User: The only phenylalanine in UPF0122 protein DER60_00425 sits beside a leucine-rich helical patch. How does this nanobody meet that site?

Target: MLEKMERVIMQKDLYGPLLTEKQAQVLAWYYEQDLSLTEIAEQMEISKQAVYDLLRRSETTLAGYERRLGLVRRFKEIRQELEEVCALLEGSCDHDTHTRAVNTLRTLLESM

Starting nanobody: QVQLVESGGGLVQAGGSLRLSCAASGFIPNVIFMAWFRRAPGKEREFVAAITVFGGDPFYTDSVKGRFTISRDHAKNTVSLQMNSLRPEDTAVYYCATIQAFTGKTYWGQGTRVTVSA

A model of the two together, with the target as the first chain:
């Protein structure tokens, strides 16, 4: 549950602009504002089943963008590497540790 | 103070070609996509094409695959959309957009009109 919510929210943050306005709105209500299907159905003046179908289609669209583009995965990888560099620099930092941190940063910049 | 300026729209016969261009000015941190959208009369805005700023991977909606090509000139900070084999259903106002990572903040141009006559 929490892992799916986090994944969908991250995908929406990156790919949300590629969605229709209705798709983006229903995802925001459900995943970010914690509205129930019934509450969303009241807001949109459609059936609860139609809300569920719209959510499913929206999630499928987001997952399709991530499958093709991989940007959520790529940014998670970059964040992990940056966190590792920060940890190296915050610890006991000899010349070899500084060299490793600088080289990691240079590799990240070149891959961008 | 970010500005996106589209150009290249106009009237064209079916089967013809147009090239749209979008120049971005001002500093936008953490841009993830440069993209084109369109809005036909009476319809919702729809995604047309995007290109990632890392790697330069293009992505297209199905109805334009094989006909449209998105490209980016990093040095000039511009994105272009080459539209070939145009059809009347491609008639719309086309919008350039940049999308910021993590926030999803989107900067929009004013749009350029494309009309495809039969």
């Amino acid at each position: 549950m929490l892992e799916k919510m986090e994944r969908v929210i991250m995908q929406k943050d990156l790919y949300g602009p590629l969605l229709t306005e209705k798709q983006a709105q229903v995802l925001a209500w459900y995943y970010e504002q914690d509205l129930s299907l019934t509450e969303i159905a009241e807001q949109m003046e459609i059936s609860k089943q139609a809300v569920y179908d719209l959510l499913r289609r929206s999630e499928t669209t987001l997952a399709g963008y991530e499958r093709r583009l991989g940007l959520v995965r790529r940014f998670k990888e970059i964040r992990q590497e940056l966190e590792e560099v920060c940890a190296l620099l915050e610890g006991s930092c000899d010349h070899d540790t500084h060299t490793r941190a600088v080289n990691t940063l240079r590799t990240l910049l070149e891959s961008m | 103070q970010v500005q996106l300026v589209e150009s290249g729209g106009g009237l064209v016969q079916a089967g013809g070609s147009l090239r749209l261009s979008c120049a971005a000015s001002g500093f936008i941190p953490n841009v993830i996509f440069m993209a084109w959208f369109r809005r036909a009369p009476g319809k919702e805005r729809e995604f047309v094409a995007a290109i990632t700023v890392f790697g330069g991977d293009p992505f297209y909606t199905d109805s334009v695959k094989g006909r449209f090509t998105i490209s980016r000139d990093h040095a000039k900070n511009t994105v272009s959309l080459q539209m070939n084999s145009l059809r009347p259903e491609d008639t719309a106002v086309y919008y350039c957009a940049t999308i910021q990572a993590f926030t999803g903040k989107t900067y929009w141009g004013q749009g350029t009109r494309v009309t495809v006559s039969a």

Reply: All structures and outcomes here are computed, with no binding measured. Numbering runs sequentially along each chain, not by an antibody scheme.

Target Phe75 meets binder Ile32 in CDR1, Phe54 in CDR2 and Phe102 in CDR3. Binder Phe33 lies against target Tyr15, Leu18, Leu69 and Leu71, while binder Phe59 covers target Tyr65, Arg68 and Leu69.

User: Should Ile32→Trp go into the nanobody's affinity-maturation round?

Reply: No; it is predicted to undermine binding. Ile32 rests on target Leu71 and Phe75, where an indole may be too bulky. The variant has no reliable pose to confirm that.

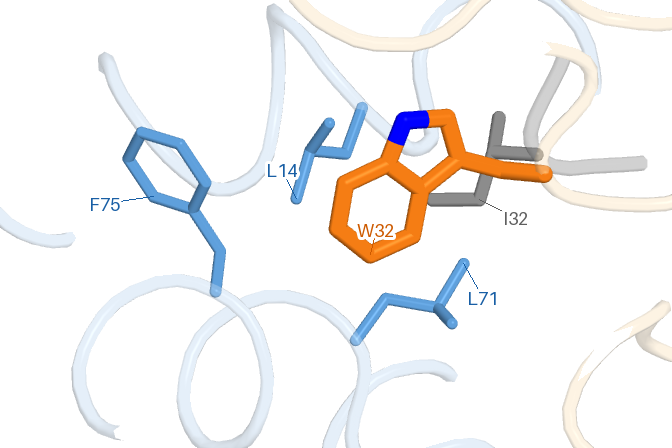
Ile32→Trp near target Leu14, Leu71 and Phe75, with the old side chain gray, the new one orange and target residues blue. These views use one predicted model apiece and draw its polar contacts as dashes; the text follows the consensus of the predictions, so the two can differ.

User: Do Ile99→Tyr and Phe102→Asp in CDR3 strengthen the binder's hold?

Reply: No, predicted binding gets weaker. The original residues make nonpolar contacts with target Pro17 and Phe75, respectively. Added bulk or charge could disturb them, but the new arrangement is uncertain.

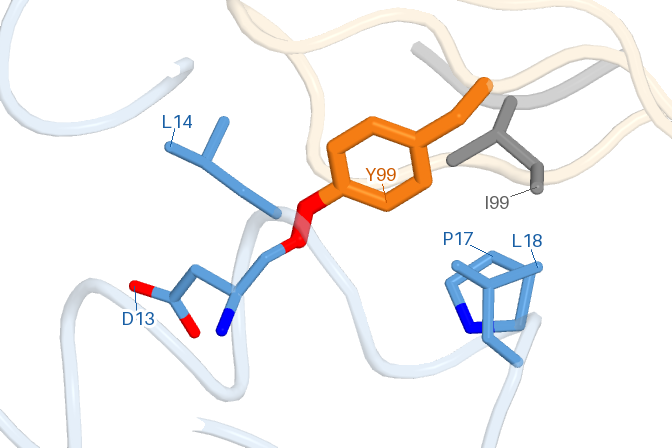
Ile99→Tyr near target Asp13, Leu14, Pro17 and Leu18.

User: Does Ile32→Leu with Pro58→Tyr compromise binding?

Reply: No, it is a predicted improvement and becomes the current lead. Leu32 keeps target Leu71 but loses Phe75, and CDR2 position 58 has no stable contact before or after. These contacts don't explain the gain, and neither mutation can take sole credit.

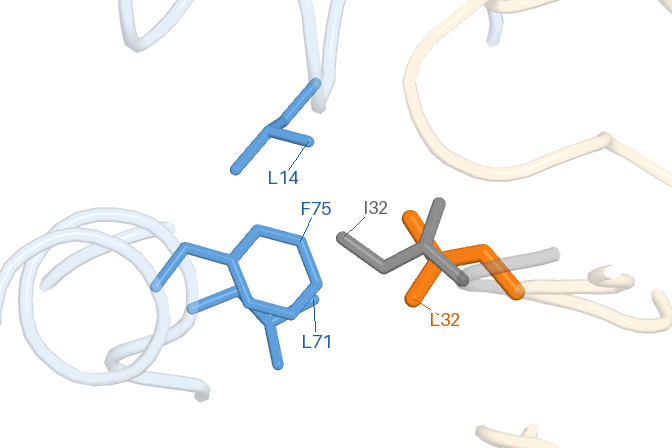
Ile32→Leu beside target Leu14, Leu71 and Phe75.

User: Is the variant with Asp57→Leu and Phe102→Ile a poorer binder than the current lead?

Reply: Yes, far poorer in the prediction. In the lead, CDR2's Asp57 grazes target Leu69 and binder Phe102 leans on target Phe75. Losing that aromatic pairing may matter, but the variant cannot be placed confidently and either mutation could be responsible.

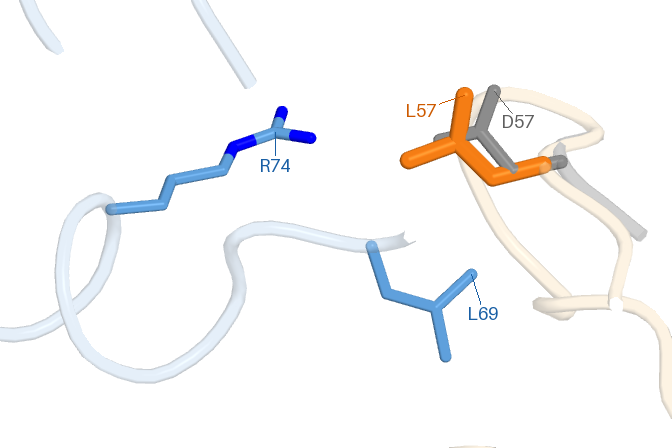
Asp57→Leu near target Leu69 and Arg74.

User: Would Phe59→Trp make binding worse or better?

Reply: Worse, as modelled. This CDR2 phenyl ring sits against target Tyr65 and Arg68 in the current lead. Tryptophan yields no dependable pose, suggesting that being aromatic is not enough here.

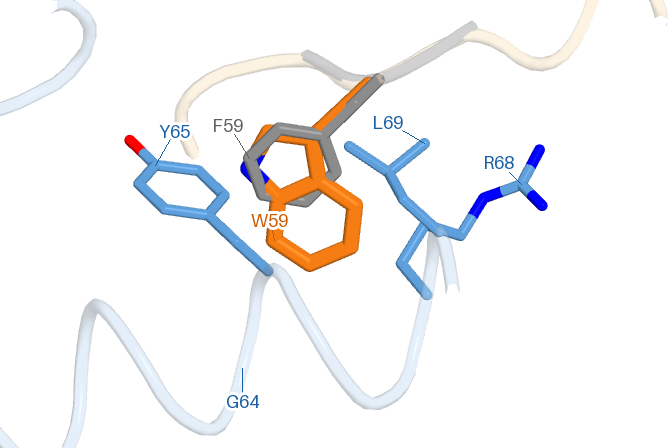
Phe59→Trp with target Gly64, Tyr65, Arg68 and Leu69.

User: How is binding affected by Thr52→Val?

Reply: Very positively in the prediction, so Val52 joins the current lead. Threonine at this CDR2 position makes no lasting contact, whereas valine nestles against target Leu69 and Leu71, although binder Phe33 gives up Leu69. Swapping a hydroxyl for a methyl preserves size and probably suits the two greasy leucines better.

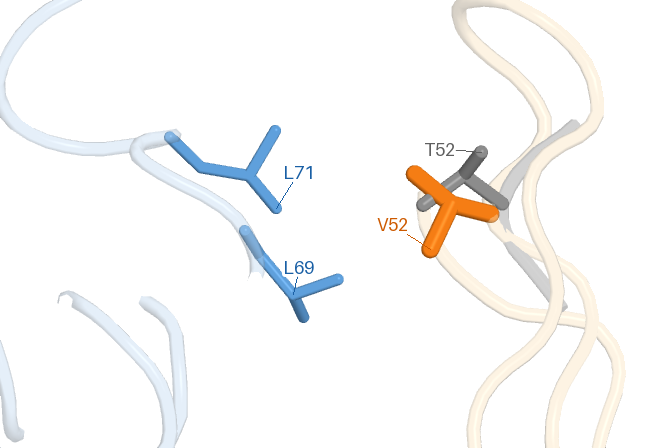
Thr52→Val beside target Leu69 and Leu71.

User: Should Leu32→Arg and Phe102→Ser go forward?

Reply: No; they are expected to undermine binding severely. Leu32 now only brushes target Leu14, Leu71 and Phe75, and binder Phe102 has no consistent partner. The variant's placement is unresolved, though arginine's charge plausibly suits that nonpolar patch poorly.

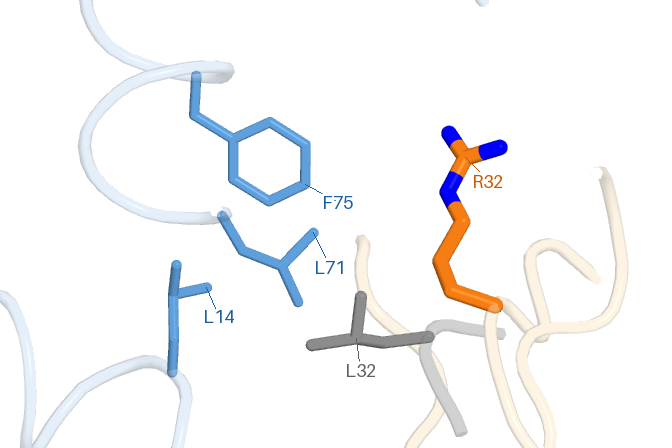
Leu32→Arg overlaid on the earlier design's pose, near target Leu14, Leu71 and Phe75.

User: Do Phe59→Asn and Phe102→Glu tighten the hold?

Reply: No, computed binding gets much weaker. Phe59 covers target Tyr65, Arg68 and Leu69, while binder Phe102 lacks a steady contact. Losing the ring at 59 is a likely cause, but the pair gives no trustworthy pose and doesn't separate the effects.

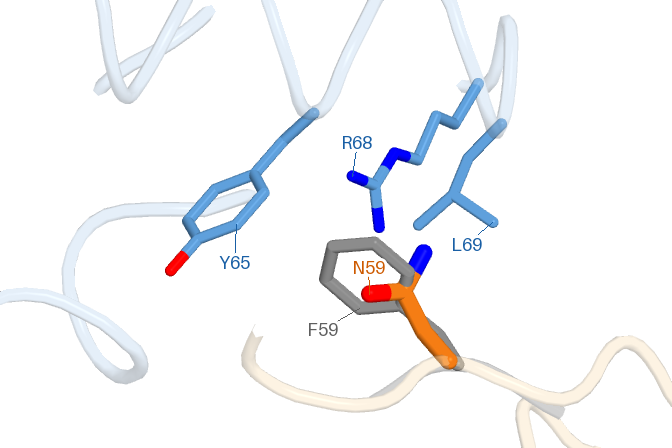
Phe59→Asn overlaid on the earlier design's pose, near target Tyr65, Arg68 and Leu69.

User: Does Phe59→Gln alone compromise binding?

Reply: Yes, the predicted loss is large. No convincing complex emerges, and a flexible, polar amide presumably cannot replace the flat face that phenylalanine offers target Tyr65, Arg68 and Leu69.

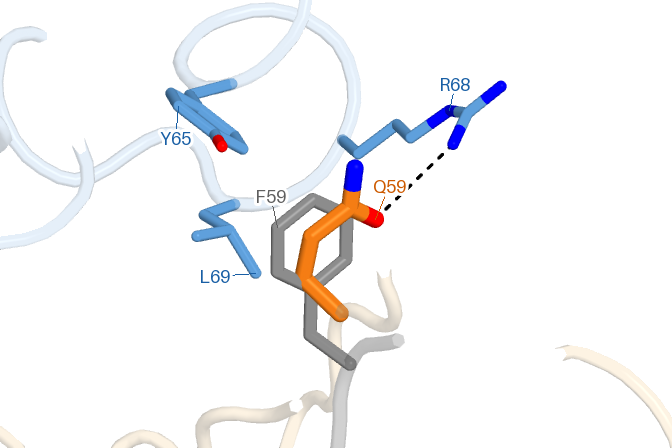
Phe59→Gln beside target Tyr65, Arg68 and Leu69.

User: Is the CDR2 variant with Gly55→Asn and Asp57→Ile a poorer binder?

Reply: No, it is predicted to be a better one, and both mutations enter the current lead. Neither position has a stable contact beforehand; afterward, Ile57 just reaches target Leu69 and binder Asn55 still has none. Binder Phe47 gains target Tyr65 and binder Phe54 gains target Leu71, while binder Phe59 loses target Arg68. Removing a charge beside a leucine may help the loop settle, though neither mutation is isolated.

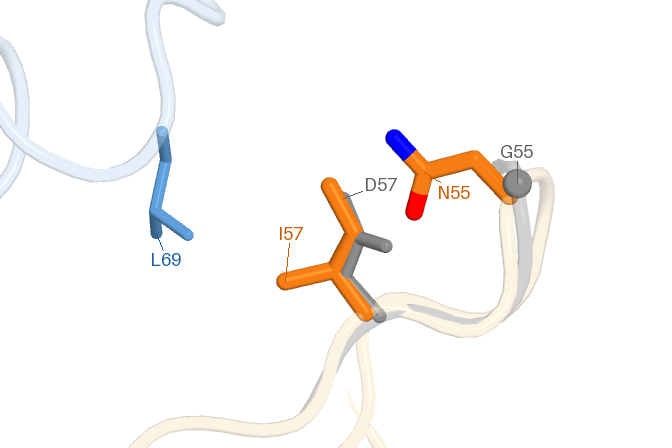
Asp57→Ile and Gly55→Asn with target Leu69.

User: Would Phe33→Trp with Phe59→Leu make binding worse or better?

Reply: Much worse, by prediction. In CDR1, Trp33 keeps target Tyr15, Leu18 and Leu71 and adds Leu69. Binder Leu59 keeps target Tyr65 but trades Leu18 and Leu69 for Arg68. Binder Tyr58 gains a backbone hydrogen bond to that arginine, and binder Phe47 loses target Tyr65. The new contacts may not repay the lost aromatic packing, though either mutation could be at fault.

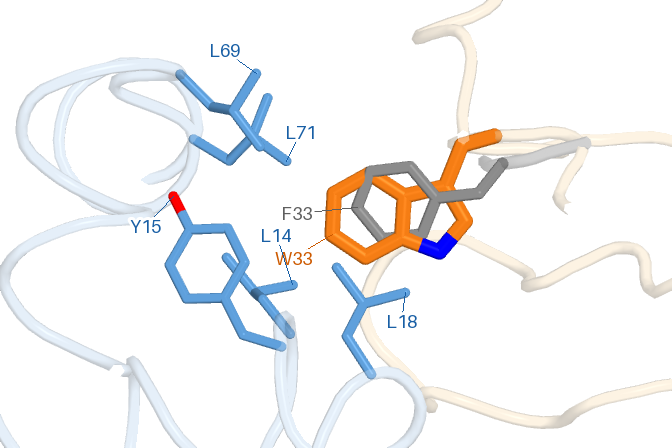
Phe33→Trp among target Leu14, Tyr15, Leu18, Leu69 and Leu71.

User: How is binding affected by Leu32→Tyr?

Reply: Very negatively, as computed. Tyrosine retains leucine's contact with target Leu71 and adds a hydrogen bond to the backbone of target Leu14. Binder Phe33 and Phe37 gain target Leu69 and Pro17, respectively, while binder Phe54 loses target Met112. The contacts don't explain so large a drop.

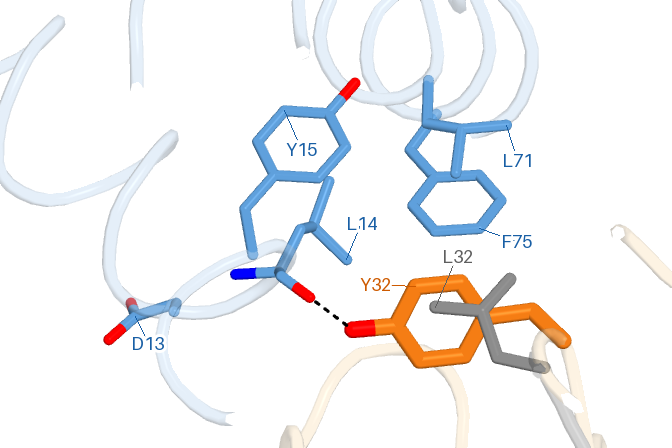
Leu32→Tyr near target Asp13, Leu14, Tyr15, Leu71 and Phe75.

User: Should Phe59→Arg go into the maturation round?

Reply: No; it is predicted to weaken binding sharply. Phe59 now lies against target Leu18, Tyr65 and Leu69. Arginine's placement is uncertain, but a positive charge probably fits badly on that hydrophobic surface, next to target Arg68.

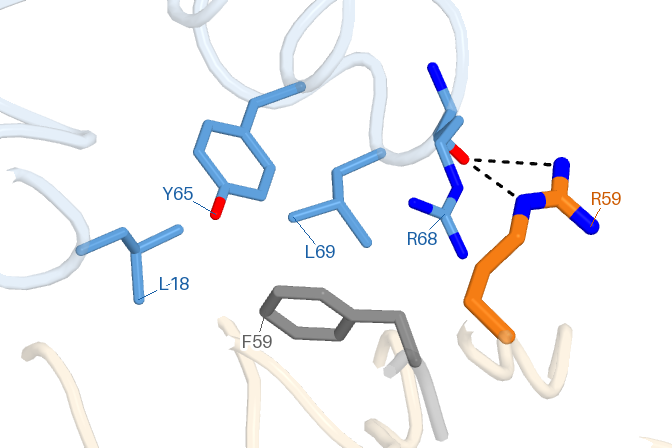
Phe59→Arg with target Leu18, Tyr65, Arg68 and Leu69.

User: Do Phe54→Leu and Phe59→Tyr strengthen the hold?

Reply: No, modelled binding gets far weaker. Leu54 loses the ring's contacts with target Leu71, Phe75 and Met112. Binder Tyr59 keeps target Tyr65 but exchanges Leu18 and Leu69 for Arg68. Binder Ile57 settles onto target Leu69, and binder Glu44 leaves target Thr20. Thinner hydrophobic packing at both mutated positions may account for the loss.

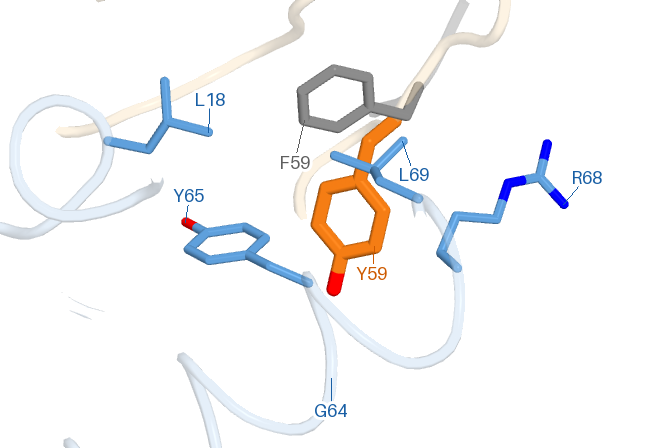
Phe59→Tyr near target Leu18, Gly64, Tyr65, Arg68 and Leu69.

User: Does Phe54→Lys with Ile99→Leu compromise binding?

Reply: Yes, heavily in the prediction, leaving no clear pose. Lysine puts a charge where the ring meets target Leu71, Phe75 and Met112, while leucine changes the branching against target Pro17. Either could contribute.

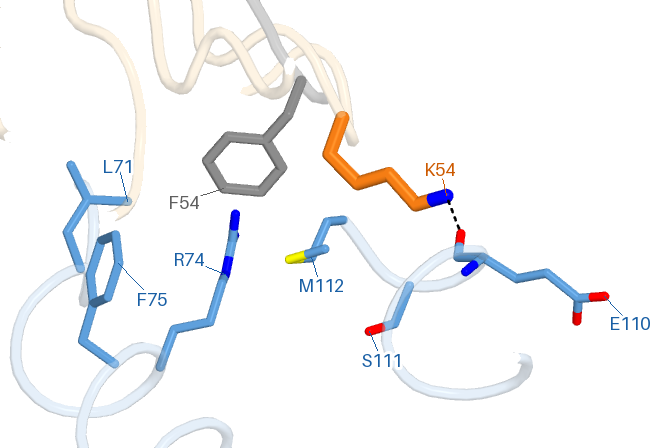
Phe54→Lys near target Leu71, Arg74, Phe75 and Met112.

User: Is the Val52→Phe variant a poorer binder than the current lead?

Reply: Yes, it is expected to be far poorer. Valine touches target Leu69 in the lead, while the variant has no credible docking arrangement. Since valine also beats threonine, this spot seems to need something both nonpolar and small.

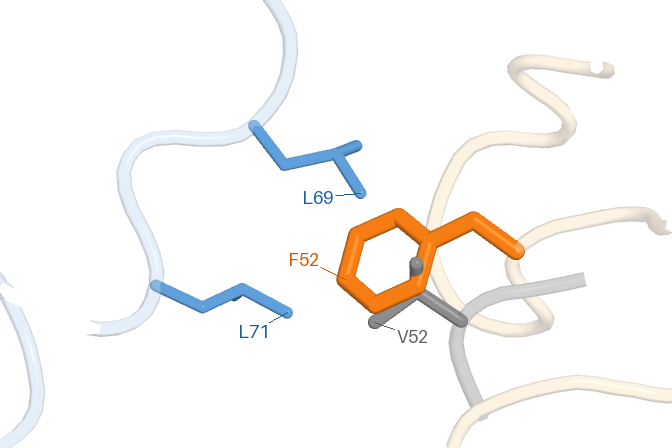
Val52→Phe beside target Leu69 and Leu71.

User: Would Thr103→Pro make binding worse or better?

Reply: Neither; predicted binding is about the same, so the current lead keeps threonine. Neither residue engages the target steadily from this CDR3 position, and binder Phe54 loses target Met112 at no evident cost.

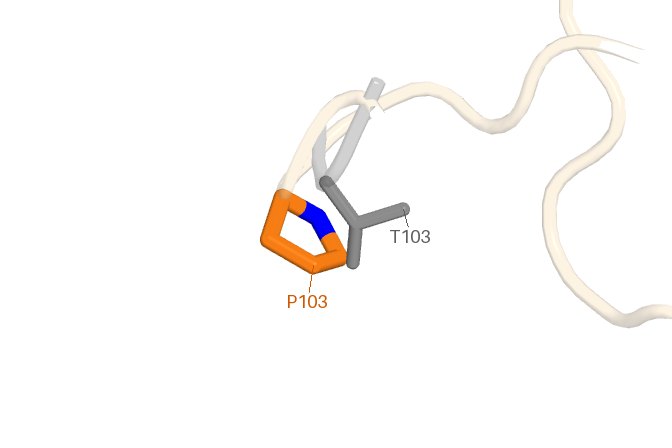
Thr103→Pro, with no target residue close enough to draw.

User: Which design ranks best overall?

Reply: The one carrying Ile32→Leu, Thr52→Val, Gly55→Asn, Asp57→Ile and Pro58→Tyr. It is predicted to bind far better than the start, with moderate confidence in its interface.

Final nanobody: QVQLVESGGGLVQAGGSLRLSCAASGFIPNVLFMAWFRRAPGKEREFVAAIVVFNGIYFYTDSVKGRFTISRDHAKNTVSLQMNSLRPEDTAVYYCATIQAFTGKTYWGQGTRVTVSA

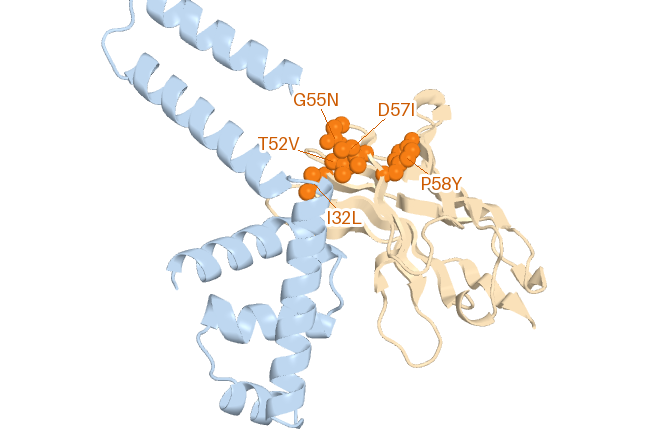
The final complex, with the target pale blue, the binder pale orange and side chains that differ from the start as orange spheres.

User: What does this target want from a binder?

Reply: The predictions favor closely sized hydrophobic side chains over its helical patch. The clearest preferences are binder Val52 against target Leu69, and binder Phe59 against target Leu18, Tyr65 and Leu69. Binder position 32 favors an aliphatic side chain beside target Leu71.

Binder Phe33, Phe37 and Phe47 surround target Leu18, binder Phe54 and Phe102 meet target Phe75, and binder Ile99 covers target Pro17. Among polar contacts, binder Glu44 hydrogen-bonds to the backbone of target Glu21 and Lys22, and binder Asp62 forms a salt bridge with target Arg68. None of these positions is varied alone, so their needs are less certain.

The predictions argue against large rings at binder positions 32 and 52, against replacing Phe59 even with another aromatic and, more tentatively, against adding charge over the target's leucines and Phe75.